Biochemist: The site on bL9, a large ribosomal subunit protein from Bacillota, mixes tyrosines and aliphatic side chains with lysines, an arginine and exposed backbone. How does a binder cover the greasy parts while satisfying the polar ones?

The target sequence is: MKVILLTDVKGMGKKGDLLEAKDGYARNYLLPRELAMEATPSNLRELDHQNAAKDKKEIKALEKAEALKNKMEKEVLEMKVKAGEAGRIFGSVTAMDISTGLKRLGYNVDKKRIVLEHPLKTLGEHEVKLKLHPQVQAKIRLLLVGEE

The starting 94-residue minibinder is: SEEAEEGLPEAEALFDAAREALREARRAGREGERQIGRIMGEFFGRLAEANPFVRDLAPETAHKFFNMDDPTFDDAERVLRELRRDVRRELRRR

Backbone model:
């Protein structure tokens, strides 16, 4: 019996694999426990439909991320911060602070998507990397200016 | 852990029920032989659901059992004894 795995099955395969299983294994264990489904023409068509819908959703997410990258990279994004002497920031600017500042500018970017090895400590222009999508990374120009 | 301690009596009850089902089916001769797969499949599924700490032992054993050619009552009873021992060992470690 051909089956489609609904979960990883050790020694057999991974979720989504189309495999041959012994009839007893399928009928007594895999199918009743929803570890697999029978690879009927109807089930294969339903699987293809679900995969196509998933692919379309992933394509749209990628397109949205690319559009956001292009928009953010077109300009220098200005943030006001408290500064002390000689252009040093009072404290530092963390990924959370950048996320908050981007939100004020209309960009909803979670702090986890901000690649910042060290908090920013000086005024002026900084290049900051954003993980907008697993396949889309933006390099934005962030201008830190002192509050009056 | 609290979950490991709660799971041992339930696992033991499942082993006892499977052994009793196999014993009853053995008395039915050839008709009972056709029930070995059903009895063992239900047992493996319930065991995997009953205790997260032995969640991998039941599927691994089911894979080996159902890939046997024409398993007998003796095969099924041996598999139950071996798995029961492994489950008791795993739960005592936790």
């Amino acid at each position: 019996m051909k089956v489609i795995l609904l979960t990883d099955v050790k020694g057999m395969g991974k979720k989504g694999d189309l495999l041959e299983a012994k009839d007893g294994y399928a009928r007594n264990y895999l199918l009743p426990r929803e570890l697999a489904m029978e690879a009927t023409p109807s089930n294969l068509r339903e699987l293809d439909h679900q995969n196509a819908a998933k692919d379309k959703k992933e394509i749209k997410a990628l397109e949205k991320a690319e559009a956001l990258k292009n928009k953010m990279e077109k300009e220098v994004l200005e943030m006001k911060v408290k500064a002390g002497e000689a252009g040093r920031i009072f404290g530092s600017v963390t990924a959370m602070d950048i996320s908050t500042g981007l939100k004020r500018l209309g960009y909803n970017v979670d702090k986890k998507r901000i690649v910042l090895e060290h908090p920013l400590k000086t005024l002026g222009e900084h290049e900051v990397k954003l993980k907008l999508h697993p396949q889309v990374q933006a390099k934005i120009r962030l201008l830190l200016v002192g509050e009056e | 852990s609290e979950e490991a301690e709660e799971g041992l009596p339930e696992a033991e009850a499942l082993f006892d029920a499977a052994r009793e089902a196999l014993r009853e089916a053995r008395r039915a001769g050839r008709e009972g032989e056709r029930q070995i797969g059903r009895i063992m499949g239900e047992f493996f599924g319930r065991l995997a659901e009953a205790n997260p700490f032995v969640r991998d032992l039941a599927p691994e054993t089911a894979h080996k059992f159902f890939n046997m050619d024409d398993p007998t009552f003796d095969d099924a009873e041996r598999v139950l004894r071996e798995l029961r021992r492994d489950v008791r060992r795993e739960l005592r470690r936790r």

Structural biologist: It brings its second and third helices against the target's helical and loop residues. Every structure and binding effect here comes from computation, not experiment.

Biochemist: Binder G37 barely reaches target N28. Would G to L at position 37 hurt binding?

Structural biologist: No, it should help, according to the prediction. Leucine only grazes target G24 and N28, but binder H63 gains contact with target G11, and binder M68 a backbone hydrogen bond to target K22. Leucine may steady the helix better than glycine. This mutant becomes the template, the design that further substitutions build on.

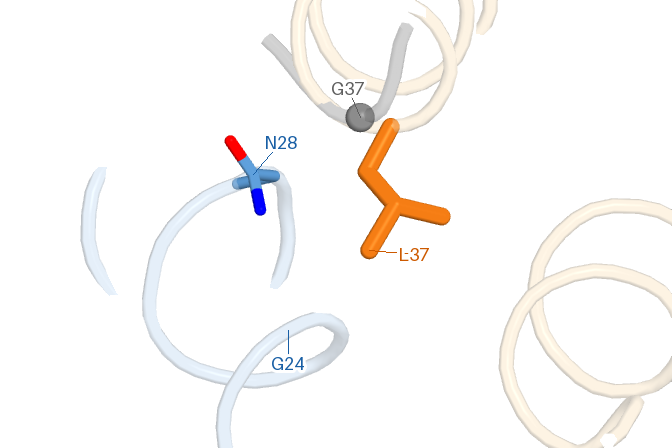
G to L at position 37 near target G24 and N28, with the old side chain gray, the new one orange and target residues blue. Each close-up shows one of several predicted models, with close polar atoms joined by dashes; some don't hold up in repeat predictions, and the text doesn't count them.

Biochemist: Binder E49 forms a salt bridge with target R33, and F66 lies against target G24, Y25, N28 and Y29. Are E to D at position 49 and F to W at position 66 together likely to make it stickier?

Structural biologist: No, likely far less sticky, and no reliable pose emerges. Aspartate may fall short of the arginine, or tryptophan may crowd its neighbors, but neither can be blamed individually.

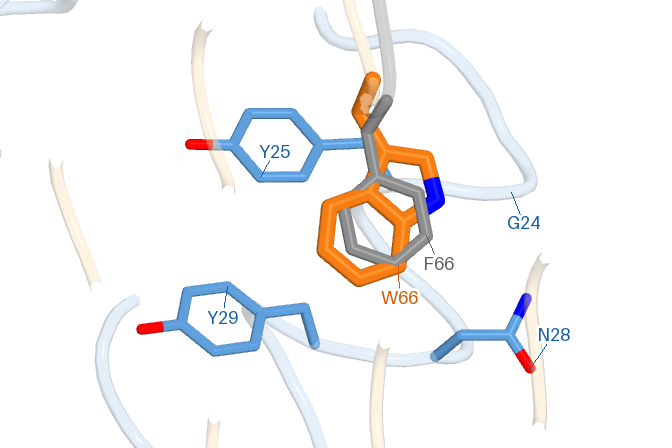
F to W at position 66, with target G24, Y25, N28 and Y29.

Biochemist: E24, in the binder's first helix, has no steady target contact. Classify the effect of E to R at position 24 on binding.

Structural biologist: Predicted to be about unchanged. Arginine finds no lasting partner either, so the charge reversal is probably too remote to matter. The template keeps glutamate.

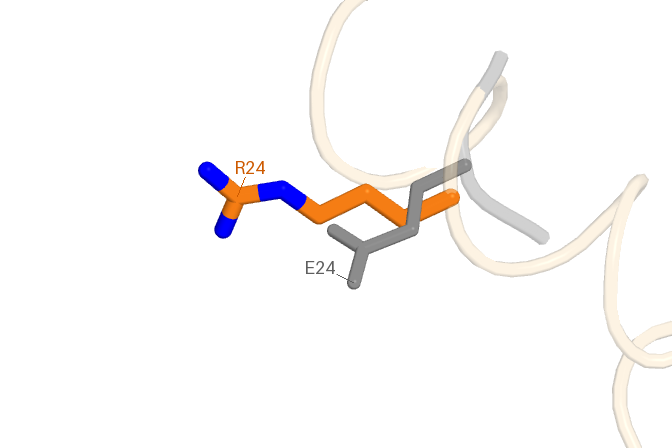
E to R at position 24, with no target residue close enough to draw.

Biochemist: Binder A62 rests against target Y29. Would A to E at position 62 hurt?

Structural biologist: Yes, it's predicted to hurt badly, leaving the binding arrangement uncertain. A spot that suits a methyl group against an aromatic ring probably cannot accommodate a larger, charged side chain.

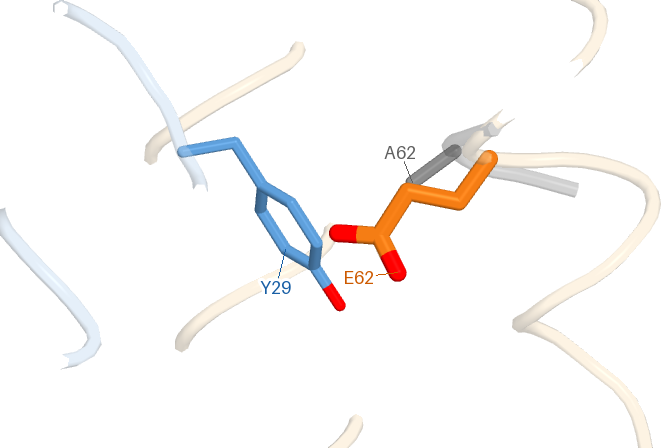
A to E at position 62, laid onto the earlier design's pose, with target Y29.

Biochemist: Binder H63 contacts target G11, M12 and Y25, hydrogen bonding to Y25 and the G11 backbone. Is H to S at position 63 likely to make it stickier?

Structural biologist: No, likely less sticky. Serine merely brushes G11 and Y25, and both hydrogen bonds disappear. It seems too short to replace a ring that supplies packing and polar contacts together.

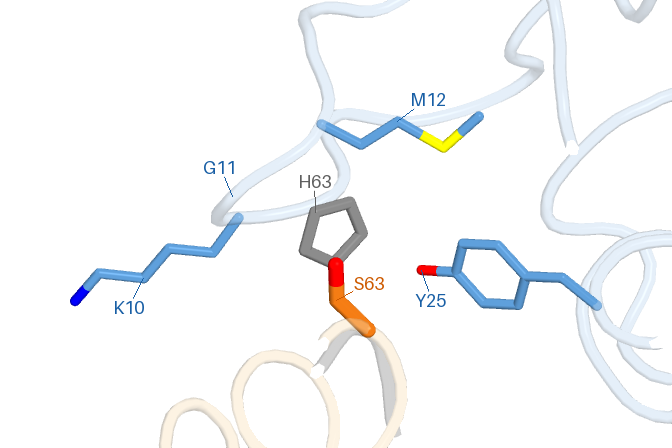
H to S at position 63, with target K10, G11, M12 and Y25.

Biochemist: The template's L37 grazes target G24 and N28. How would you classify L to Y at position 37?

Structural biologist: Predicted binding decreases. Tyrosine does lie against N28, so the contacts don't explain the loss.

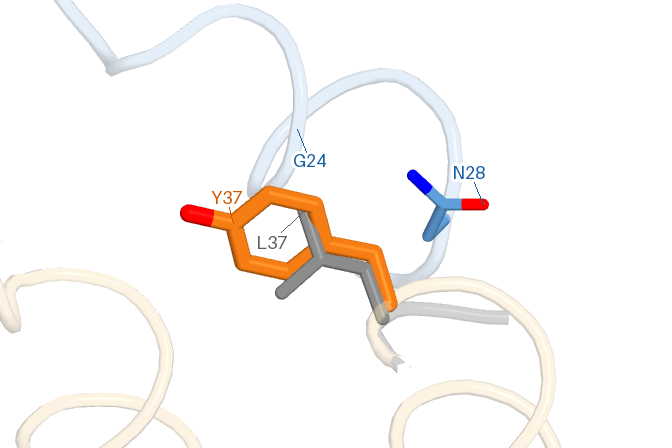
L to Y at position 37, with target G24 and N28.

Biochemist: From that same lightly touching leucine, would L to I at position 37 hurt?

Structural biologist: Yes, it's predicted to hurt greatly, and the complex cannot be placed with confidence. Isoleucine branches nearer the backbone, which may suit this helix poorly, though that hardly accounts for so large a drop.

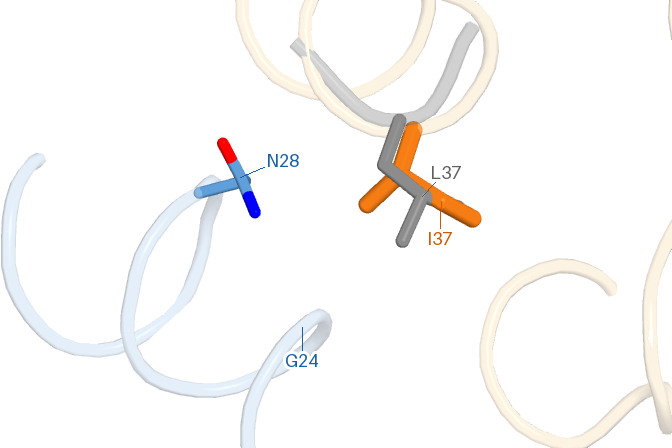
L to I at position 37, with target G24 and N28.

Biochemist: Binder P59, in the third helix, just skims target Y29. Is P to L at position 59 likely to make it stickier?

Structural biologist: Yes, likely stickier. Leucine settles against target Y29 and L35, plausibly covering hydrophobic surface that proline leaves open. Binder R55 gains a hydrogen bond to target T7, although F66 loses target G24 and binder R46 approaches the like-charged target R33. This is the new template.

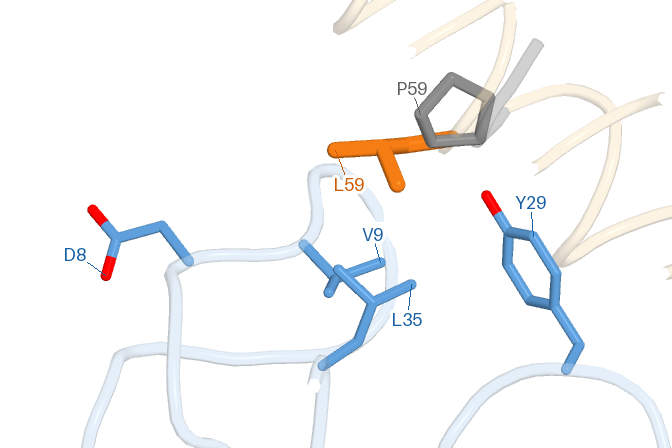
P to L at position 59, with target D8, V9, Y29 and L35.

Biochemist: Binder G45 makes only glancing contact with target Y29 and R33. Classify G to W at position 45.

Structural biologist: Sharply decreased in the prediction, with no trustworthy pose. Glycine probably lets the second helix approach closely, leaving no room for an indole.

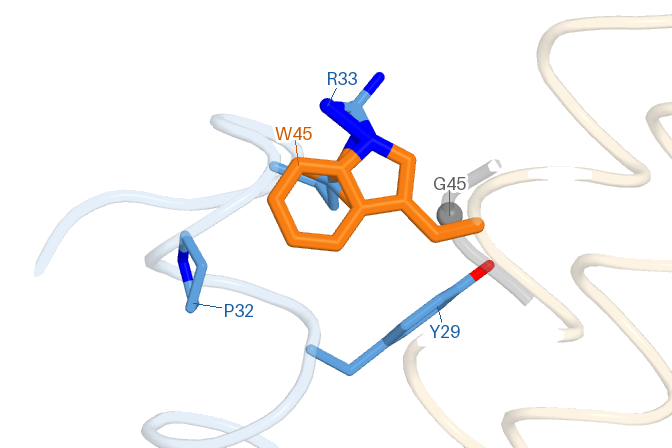
G to W at position 45, with target Y29, P32 and R33.

Biochemist: Binder R55 now hydrogen bonds to target T7. Would R to L at position 55 hurt?

Structural biologist: Yes, it's predicted to hurt. Leucine keeps no steady target contact, presumably because it lacks arginine's reach and hydrogen bond donors.

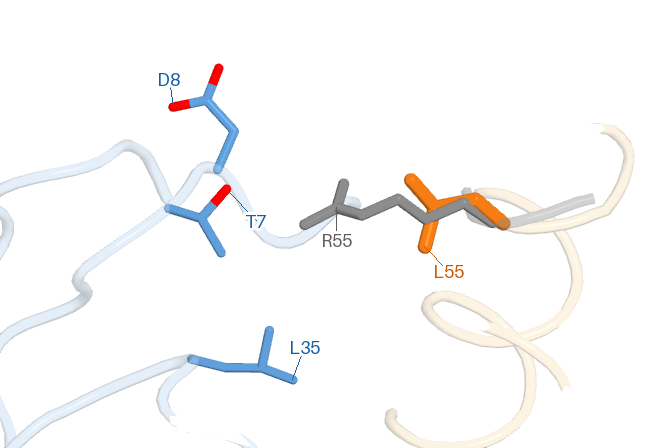
R to L at position 55, with target T7, D8 and L35.

Biochemist: Binder H63 still touches target M12 and hydrogen bonds to target G11 and Y25. Is H to R at position 63 likely to make it stickier?

Structural biologist: No, likely less sticky. Arginine lies against G11 and Y25 but makes neither hydrogen bond. Binder E60 also loses its packing against target K10, and M68 its bond to target K22. With serine also weaker, histidine's geometry seems to matter more than polarity or length.

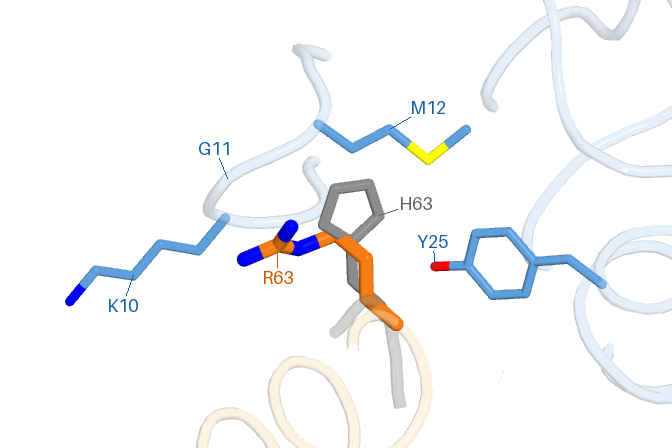
H to R at position 63, with target K10, G11, M12 and Y25.

Biochemist: In this template, L37 sits against target N28. Classify L to H at position 37.

Structural biologist: Decreased, as modelled. Histidine keeps the N28 contact, but the M68 backbone bond to target K22 goes. As with tyrosine, touching N28 is apparently not enough.

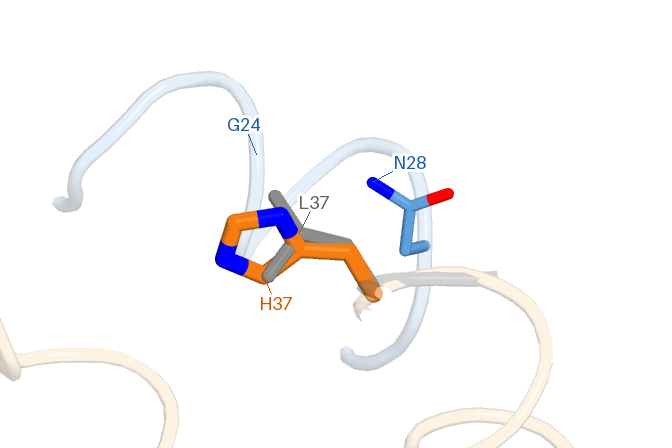
L to H at position 37, with target G24 and N28.

Biochemist: Would L to G at position 37, removing that side chain from target N28, hurt?

Structural biologist: Yes, a large loss is predicted. Glycine scarcely reaches N28, and the bond from M68 to target K22 disappears. That agrees with the original gain from leucine, which may support contacts beyond its own.

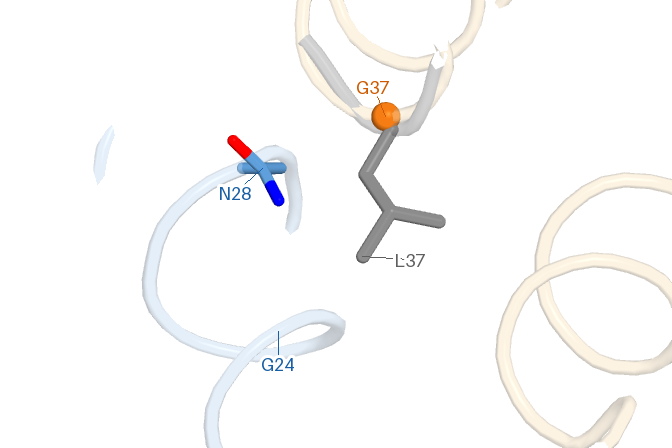
L to G at position 37, with target G24 and N28.

Biochemist: Again replacing the leucine against target N28, is L to V at position 37 likely to make it stickier?

Structural biologist: No, likely less sticky. Valine only brushes N28, while binder L59 loses target Y29 and F66 loses N28. Since smaller, aromatic and beta-branched replacements all fall short, leucine's particular shape may help seat the helices.

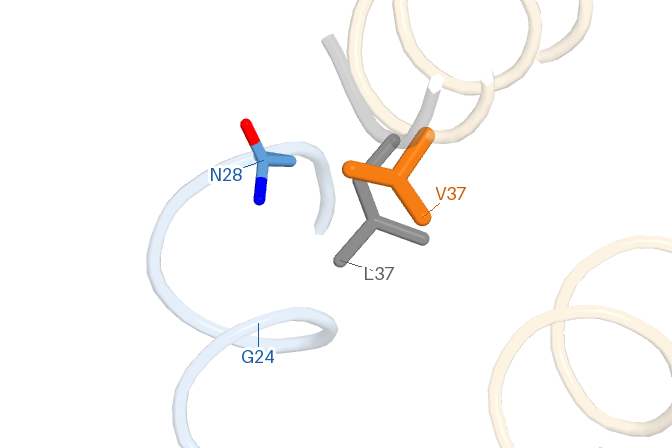
L to V at position 37, with target G24 and N28.

Biochemist: Binder R34 has no steady target contact, while L59 rests on target Y29 and L35. Classify R to G at position 34 combined with L to Y at position 59.

Structural biologist: Predicted binding increases, and both substitutions enter the template. G34 has no steady contact either, while Y59 spreads across target V9, K10 and L35. Binder D56 gains contact with K10, and R55 loses its bond to target T7. The broad ring is a plausible contributor, but the two substitutions' effects cannot be separated.

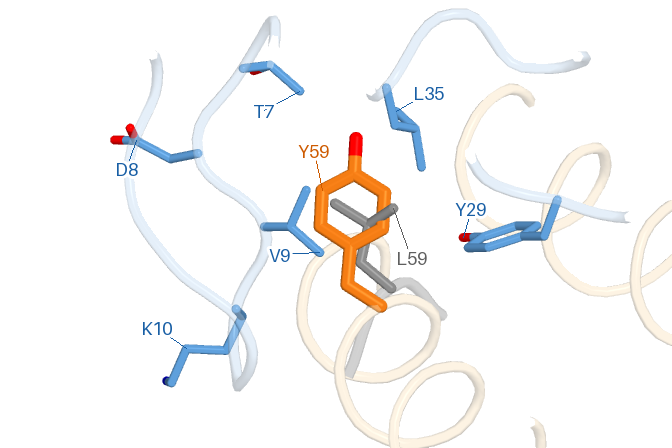
L to Y at position 59, with target T7, D8, V9, K10, Y29 and L35.

Biochemist: With Y59 covering target V9, K10 and L35, would Y to E at position 59 hurt?

Structural biologist: Yes, it's predicted to hurt. Glutamate hydrogen bonds to the K10 backbone, and F66 regains target G24, but the ring's packing is gone. The polar contact apparently cannot compensate for it.

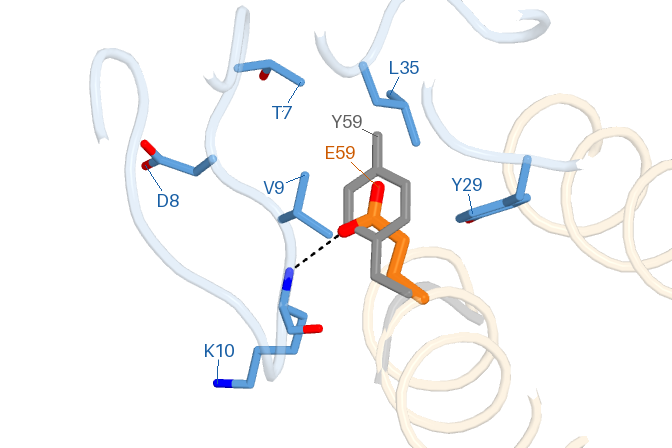
Y to E at position 59, with target T7, D8, V9, K10, Y29 and L35.

Biochemist: Starting from tyrosine on those same three residues, is Y to R at position 59 likely to make it stickier?

Structural biologist: No, likely less sticky. Arginine only skims target T7, D8, Y29 and L35, and binder H63 loses its packing against target G11. Either charge seems a poor substitute for nonpolar coverage here.

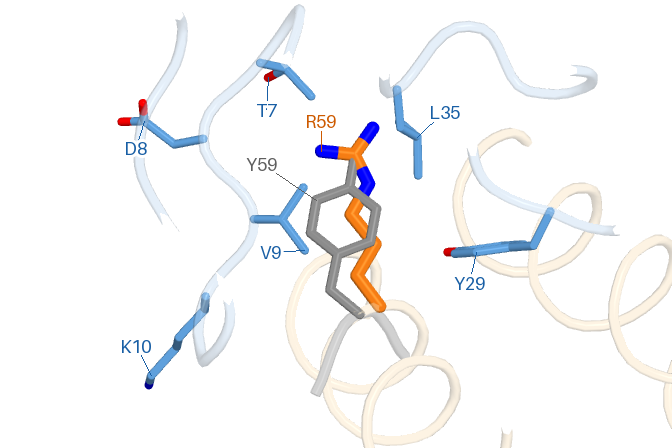
Y to R at position 59, with target T7, D8, V9, K10, Y29 and L35.

Biochemist: Which design comes out best overall?

Structural biologist: The template carrying G34, L37 and Y59. It is predicted to bind far better than the start, with a confidently modelled interface.

Its sequence is: SEEAEEGLPEAEALFDAAREALREARRAGREGEGQILRIMGEFFGRLAEANPFVRDLAYETAHKFFNMDDPTFDDAERVLRELRRDVRRELRRR

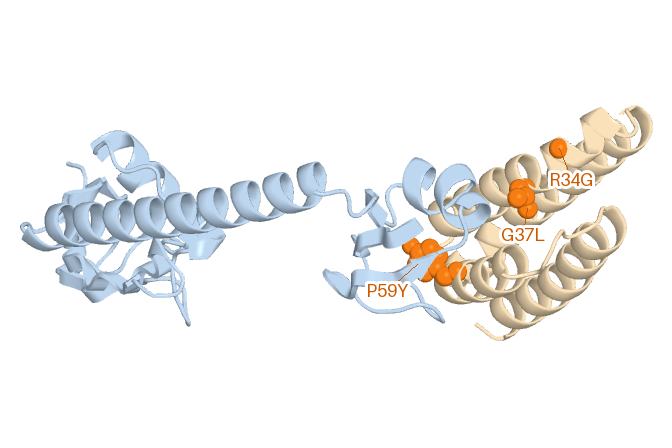
The final complex, with the target pale blue, the binder pale orange and side chains that differ from the start as orange spheres.

Biochemist: So what does this target want from a binder?

Structural biologist: The predictions favor leucine at binder position 37 beside target N28, a large uncharged side chain such as tyrosine at 59 over target V9, K10 and L35, and histidine at 63, bonding to target G11 and Y25. Binder F44, A62 and F66 surround target Y29, while E49 and D69 pair with target R33 and K22, though of these only A62 is varied alone. Arginine at 55 is preferred to leucine, at least while it reaches target T7.

The predictions argue against bulk at 45, glutamate at 62, either charge at 59, and combining aspartate at 49 with tryptophan at 66. At 37, even leucine's close relatives are best avoided.